The target is a putative transcriptional regulator of the BlaI/MecI/CopY family from Zunongwangia.

Target sequence: MTAKSTLTLNEQLCFPVYGSTRIISRLYQPVLAKLQLSYPEYLVMLTLWENREVNIGQIRRQLYLNKESLMPILNSLQQKDFISIKEQTPDALETKIHITKTGKALKTRAKRIPFSLSRVLNTPVEELGSMQLLIKNFLNRFEKKK

Starting minibinder sequence: SEEMTIEEMKEEFMKLKKHFKKRIKENPDPEQAKDLKQLLLSFEQLLKAFLKEEDPGAYEEFEKMLKNA

All structures and binding outcomes here are computed predictions, and none has been measured.

## Round 1

Q: What happens with glutamine in place of the binder's Lys15, histidine in place of Leu16, arginine in place of His19 and phenylalanine in place of Leu39?

A: The variant ranks lower, so the starting design remains the reference. Leu16 lies against target Met131, and Leu39 against target Ser20, Ile23 and Leu121. Polarity or bulk may disturb these largely nonpolar contacts, but the variant has no reliable pose to show it.

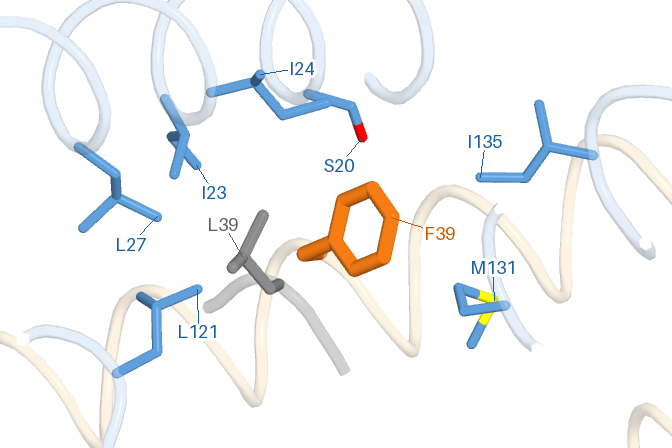
Phenylalanine in place of Leu39 near target Ser20, Ile23 and Leu121, with the old side chain gray, the new orange and target residues blue. Throughout, dashed lines are the polar contacts of just the one model drawn; only those that persist from model to model count as bonds in the text.

## Round 2

Q: How does the binder fare with tyrosine in place of Arg23, glutamine in place of Asn27 and isoleucine in place of Ala49?

A: It ranks lower, and the reference stays. Tyrosine cannot keep Arg23's salt bridge to target Glu127, and isoleucine adds bulk where Ala49 meets target Leu13. With the pose uncertain, the cause is unresolved.

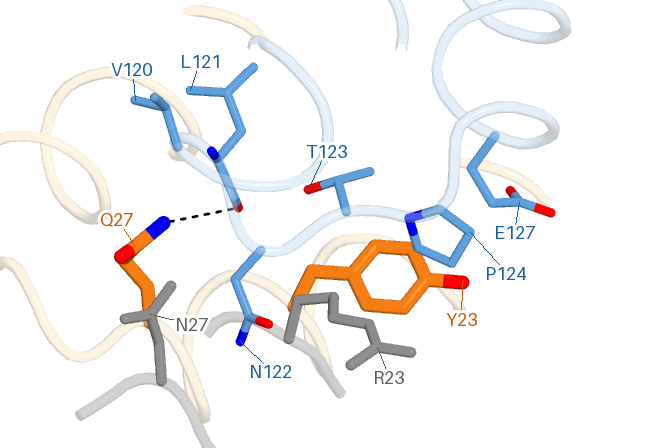
Tyrosine and glutamine in place of Arg23 and Asn27, near target Asn122, Pro124 and Glu127.

## Round 3

Q: What about phenylalanine in place of Leu36, Leu39 and Leu46 on the binder's second helix?

A: This is predicted to diminish binding and is dropped. The leucines cover a stretch of target including Leu121, Ile23, Val17 and Phe138. Rigid rings may crowd it, though no dependable pose emerges.

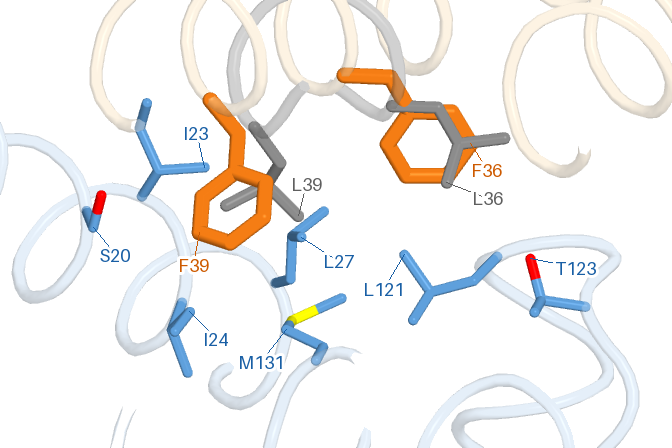
Phenylalanine in place of Leu36 and Leu39, near target Ile23 and Leu121.

## Round 4

Q: What follows from isoleucine in place of the binder's Met14, arginine in place of His19, leucine in place of Phe43 and methionine in place of Leu46?

A: The design ranks higher and becomes the reference. Met46 keeps target Val17 and Phe138 and adds Ile135, while Leu43 trades target Ile135 for Leu134. Arg19 still lies against target Glu127, and Ile14 makes no steady contact. Flexible chains may fit this nonpolar patch better, but no replacement is isolated.

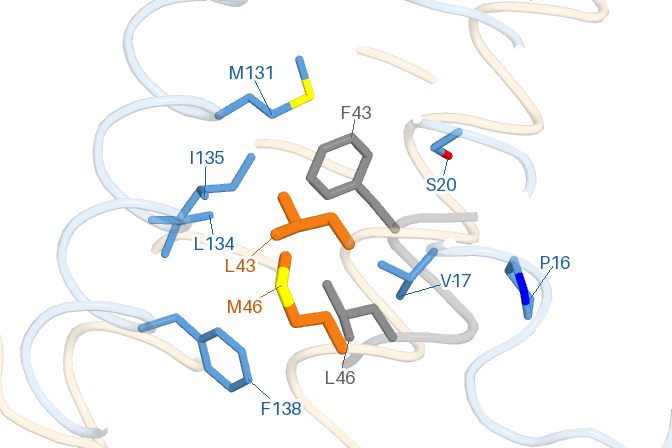
Methionine and leucine in place of Leu46 and Phe43, near target Val17, Leu134 and Phe138.

## Round 5

Q: Where does the binder rank with methionine in place of Phe20, asparagine in place of Ser42 and isoleucine in place of Phe50?

A: It ranks higher, and all three carry forward. Ile50 adds target Phe142 to Phe138 and Arg141, perhaps fitting more closely than a ring. Asn42 preserves the hydrogen bond to target Ser20, and Met20 keeps target Thr123 and Met131 but leaves Glu127.

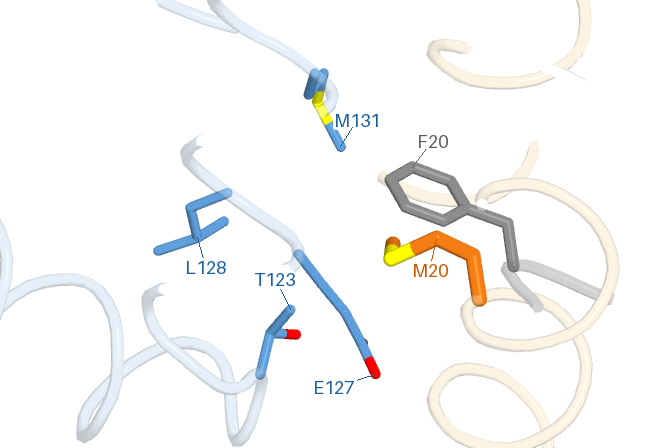
Methionine in place of Phe20, near target Thr123, Glu127 and Met131.

## Round 6

Q: What comes of leucine in place of the binder's Arg19, methionine in place of Leu36, isoleucine in place of Met46 and tyrosine in place of Glu54?

A: Predicted binding diminishes, so the reference stands. Salt bridges to target Glu127 and Arg141 vanish with Arg19 and Glu54, and the shorter Ile46 touches target Leu13 but loses Phe138. Met36's firmer contact with target Leu121 apparently cannot compensate.

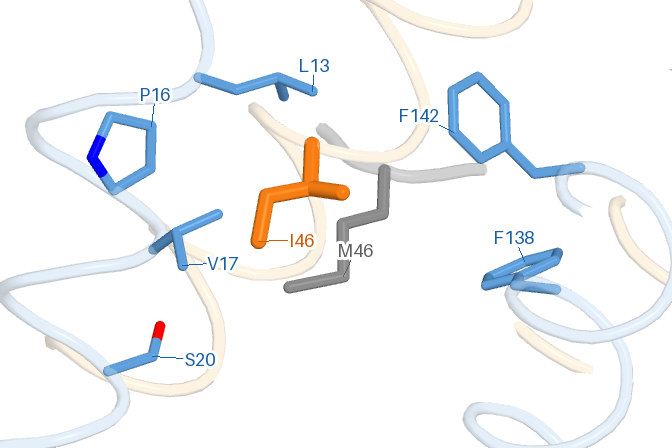
Isoleucine in place of Met46, near target Leu13, Val17 and Phe138.

## Round 7

Q: How does the binder respond to asparagine in place of Phe13, glycine in place of Asn42 and proline in place of Gln45?

A: It ranks far lower and is set aside. Phe13 covers target Leu134, while Asn42 and Gln45 rest on target Pro16. Glycine and proline tend to destabilize helices, a plausible explanation, although the variant cannot be placed reliably.

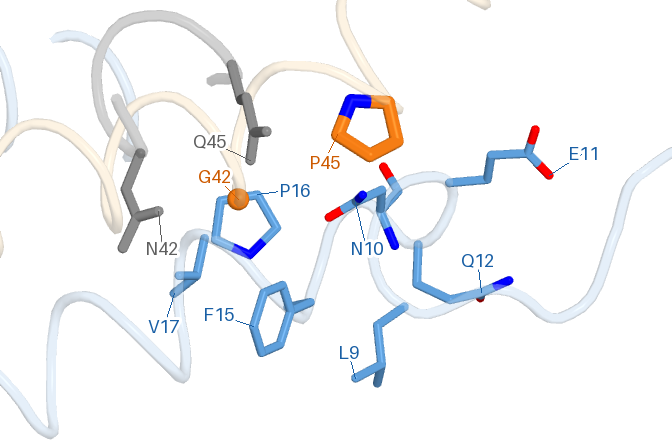
Glycine and proline in place of Asn42 and Gln45 near target Phe15 and Pro16, with the variant laid onto the earlier pose.

## Round 8

Q: What is the effect of tyrosine in place of the binder's Glu2, lysine in place of Glu3, phenylalanine in place of Leu39 and threonine in place of Ile50?

A: Binding is predicted to diminish sharply, and none is kept. Lys3 turns a salt bridge with target Lys144 into a meeting of like charges, and Thr50 only grazes target Phe138 and Arg141. These losses probably outweigh Phe39's wider contacts and Tyr2's packing against target Leu133.

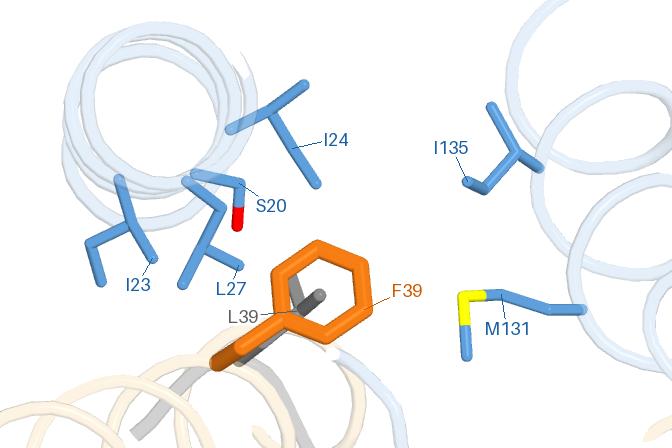
Phenylalanine in place of Leu39, near target Ile23, Met131 and Ile135.

## Round 9

Q: What does methionine in place of the binder's Leu43 do alone?

A: It is predicted to boost binding and joins the reference. Leucine touches target Ile135 and Phe138, and methionine also reaches Met131 and Leu134. Its long, flexible chain seems to follow this helix face better than branched leucine or the original ring.

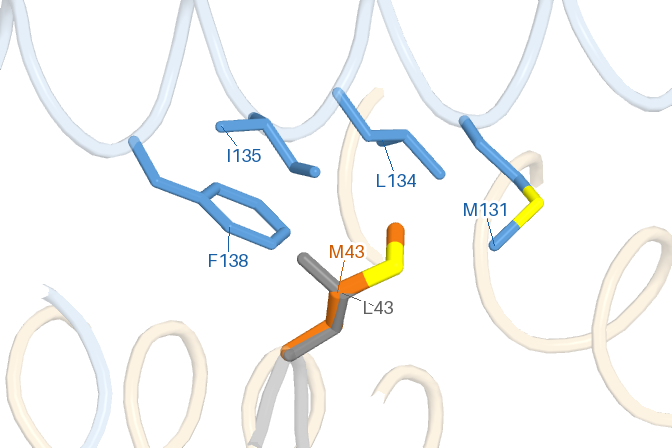
Methionine in place of Leu43, near target Met131, Leu134, Ile135 and Phe138.

## Round 10

Q: How do alanine in place of the binder's Met4, asparagine in place of Glu26 and phenylalanine in place of Met46 fare?

A: The variant ranks far lower and is dropped. Ala4 loses target Leu133 and Leu134, along with backbone hydrogen bonds to target Asn137 and Arg141. Phe46 swaps target Pro16 and Phe142 for Leu13 and Leu139. Either could be responsible, while position 26 stays peripheral.

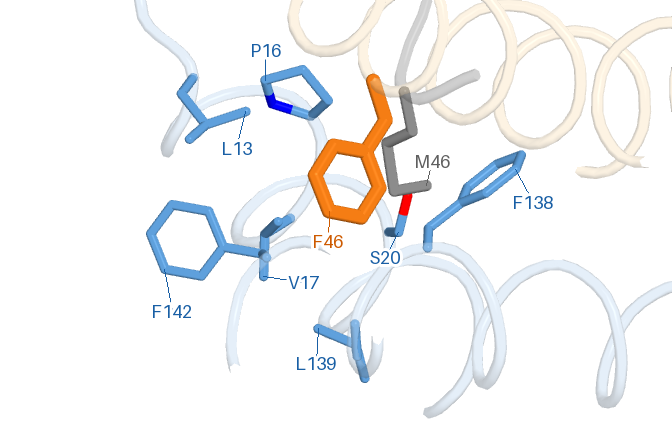
Phenylalanine in place of Met46, near target Leu13, Val17, Phe138 and Leu139.

## Round 11

Q: What happens with arginine in place of the binder's Glu53?

A: The ranking is about level, so Glu53 stays. Contact with target Lys145 gives way to a hydrogen bond with the backbone of target Arg141, apparently an even trade at the interface's edge.

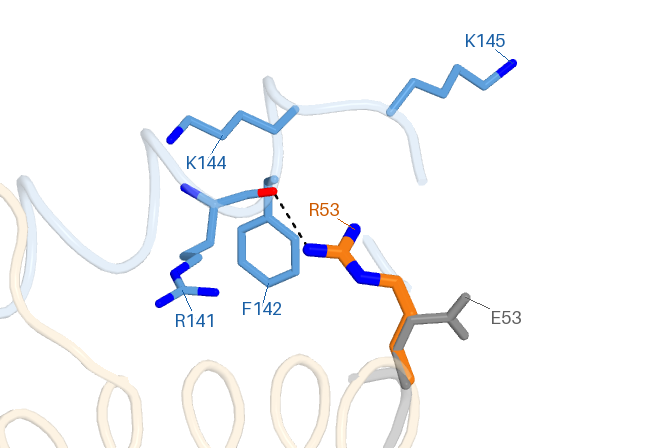
Arginine in place of Glu53, near target Arg141 and Lys145.

## Round 12

Q: What about glutamine in place of the binder's Ile6, lysine in place of Pro28, aspartate in place of Asn42 and tryptophan in place of Ile50?

A: This ranks far lower, leaving the reference unchanged. Asp42 loses the hydrogen bond to target Ser20 and puts a charge beside target Pro16. Bulky Trp50 misses target Phe142, and Glu54's salt bridge to target Arg141 disappears. These are likelier causes than positions 6 and 28, which make little or no contact.

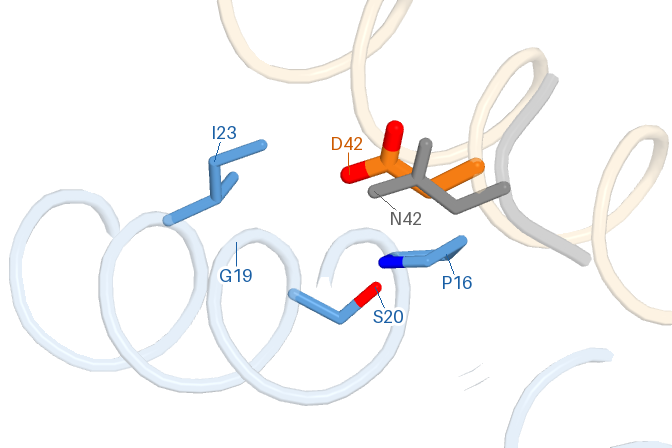
Aspartate in place of Asn42, near target Pro16 and Ser20.

## Round 13

Q: How does alanine in place of the binder's Leu39 compare?

A: Predicted binding diminishes, and leucine stays. Leucine sits against target Ser20, Ile24 and Met131, whereas alanine just brushes target Ile23 and Met131, probably leaving a gap.

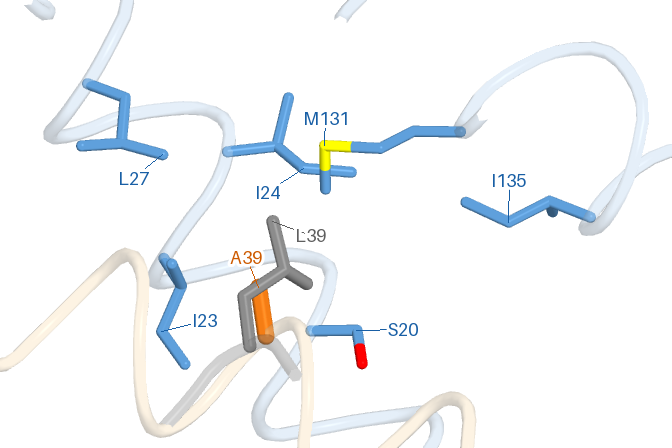
Alanine in place of Leu39, near target Ser20, Ile24 and Met131.

## Round 14

Q: What follows from threonine in place of the binder's Leu16, histidine in place of Glu26 and methionine in place of Ile50?

A: The design ranks lower and is not kept. Leu16 lies against target Glu127, Met131 and Leu134, a surface the shorter threonine hardly reaches. Met50 loses target Phe142, and His26 stays peripheral. Thinner packing is the likely cost.

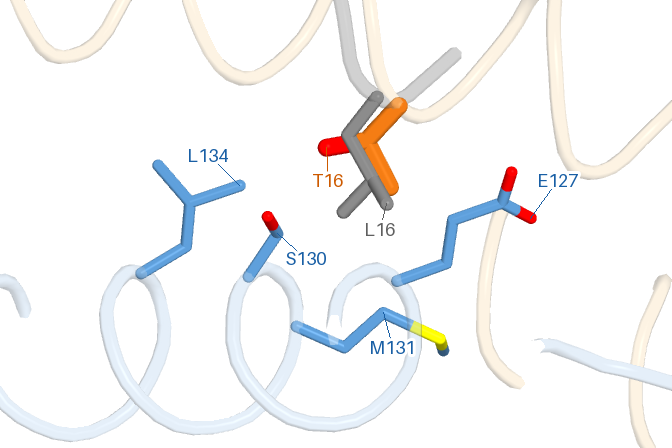
Threonine in place of Leu16, near target Met131 and Leu134.

## Round 15

Q: What does arginine in place of the binder's Asp35 do?

A: It is predicted to diminish binding greatly, so aspartate remains. Asp35 forms a salt bridge with target Arg26 and touches target Ile23 and Leu27. The variant adopts a different pose, with Arg35 against target Leu133, plausibly because like charges repel at the original site.

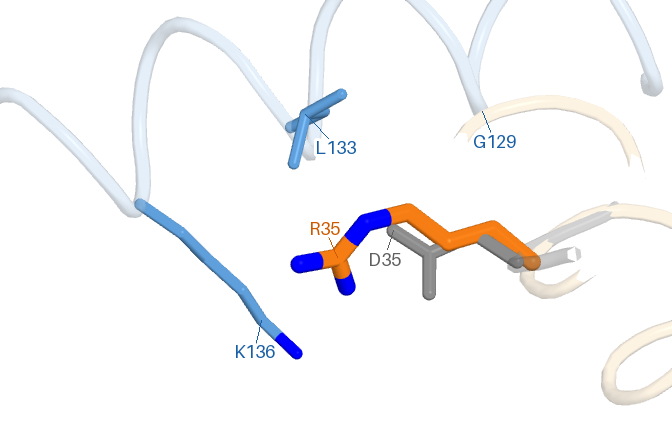
Arginine in place of Asp35 near target Leu133 and Lys136, with the old binder laid onto the new pose.

## Round 16

Q: Where does the binder rank with leucine in place of Ile6, arginine in place of Lys15 and tyrosine in place of Arg23?

A: It ranks higher, and all three are kept. Leu6 settles against target Arg141, which isoleucine only grazes, and Arg15 makes no steady contact. Tyr23 stays on target Pro124 but gives up the salt bridge to target Glu127, which binder Arg19 still pairs with. That may explain why tyrosine is tolerated here despite round 2, though credit cannot be assigned.

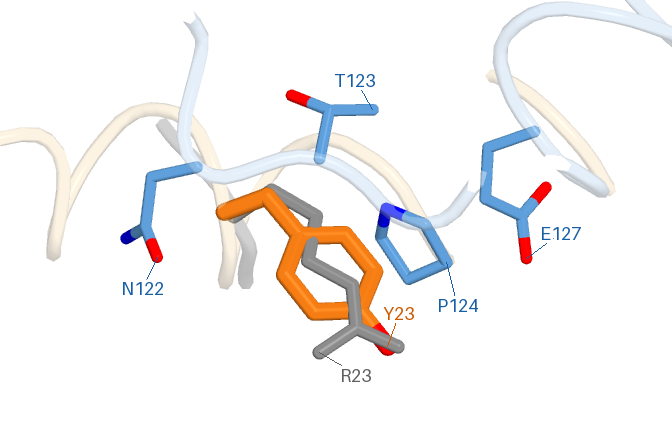
Tyrosine in place of Arg23, near target Pro124 and Glu127.

## What the predictions favor

The round 16 design is the best overall, ranking far higher than the start, with a confidently predicted interface.

Final sequence: SEEMTLEEMKEEFIRLKKRMKKYIKENPDPEQAKDLKQLLLNMEQMLKAILKEEDPGAYEEFEKMLKNA

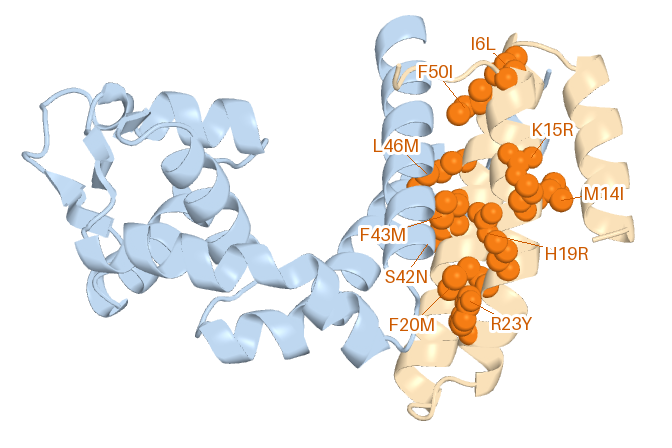
The final complex, with the target pale blue, the binder pale orange and side chains that differ from the start as orange spheres.

The predictions favor aliphatic side chains over the target's nonpolar helix faces, especially Met131, Leu134, Ile135, Phe138 and Phe142. Single replacements support methionine at binder position 43 and leucine over alanine at 39. Combined replacements suggest keeping the binder's Met4, Leu16, Met46 and Ile50.

Around this core, they favor matched polar partners: most clearly binder Asp35 with target Arg26, and more tentatively binder Glu3, Arg19, Asn42 and Glu54 with target Lys144, Glu127, Ser20 and Arg141, respectively.

They disfavor positive charge at binder position 35 and, on evidence from combined replacements, positive charge at 3, large rings at 39, 46 or 50, small side chains in the core, and glycine or proline within the second helix.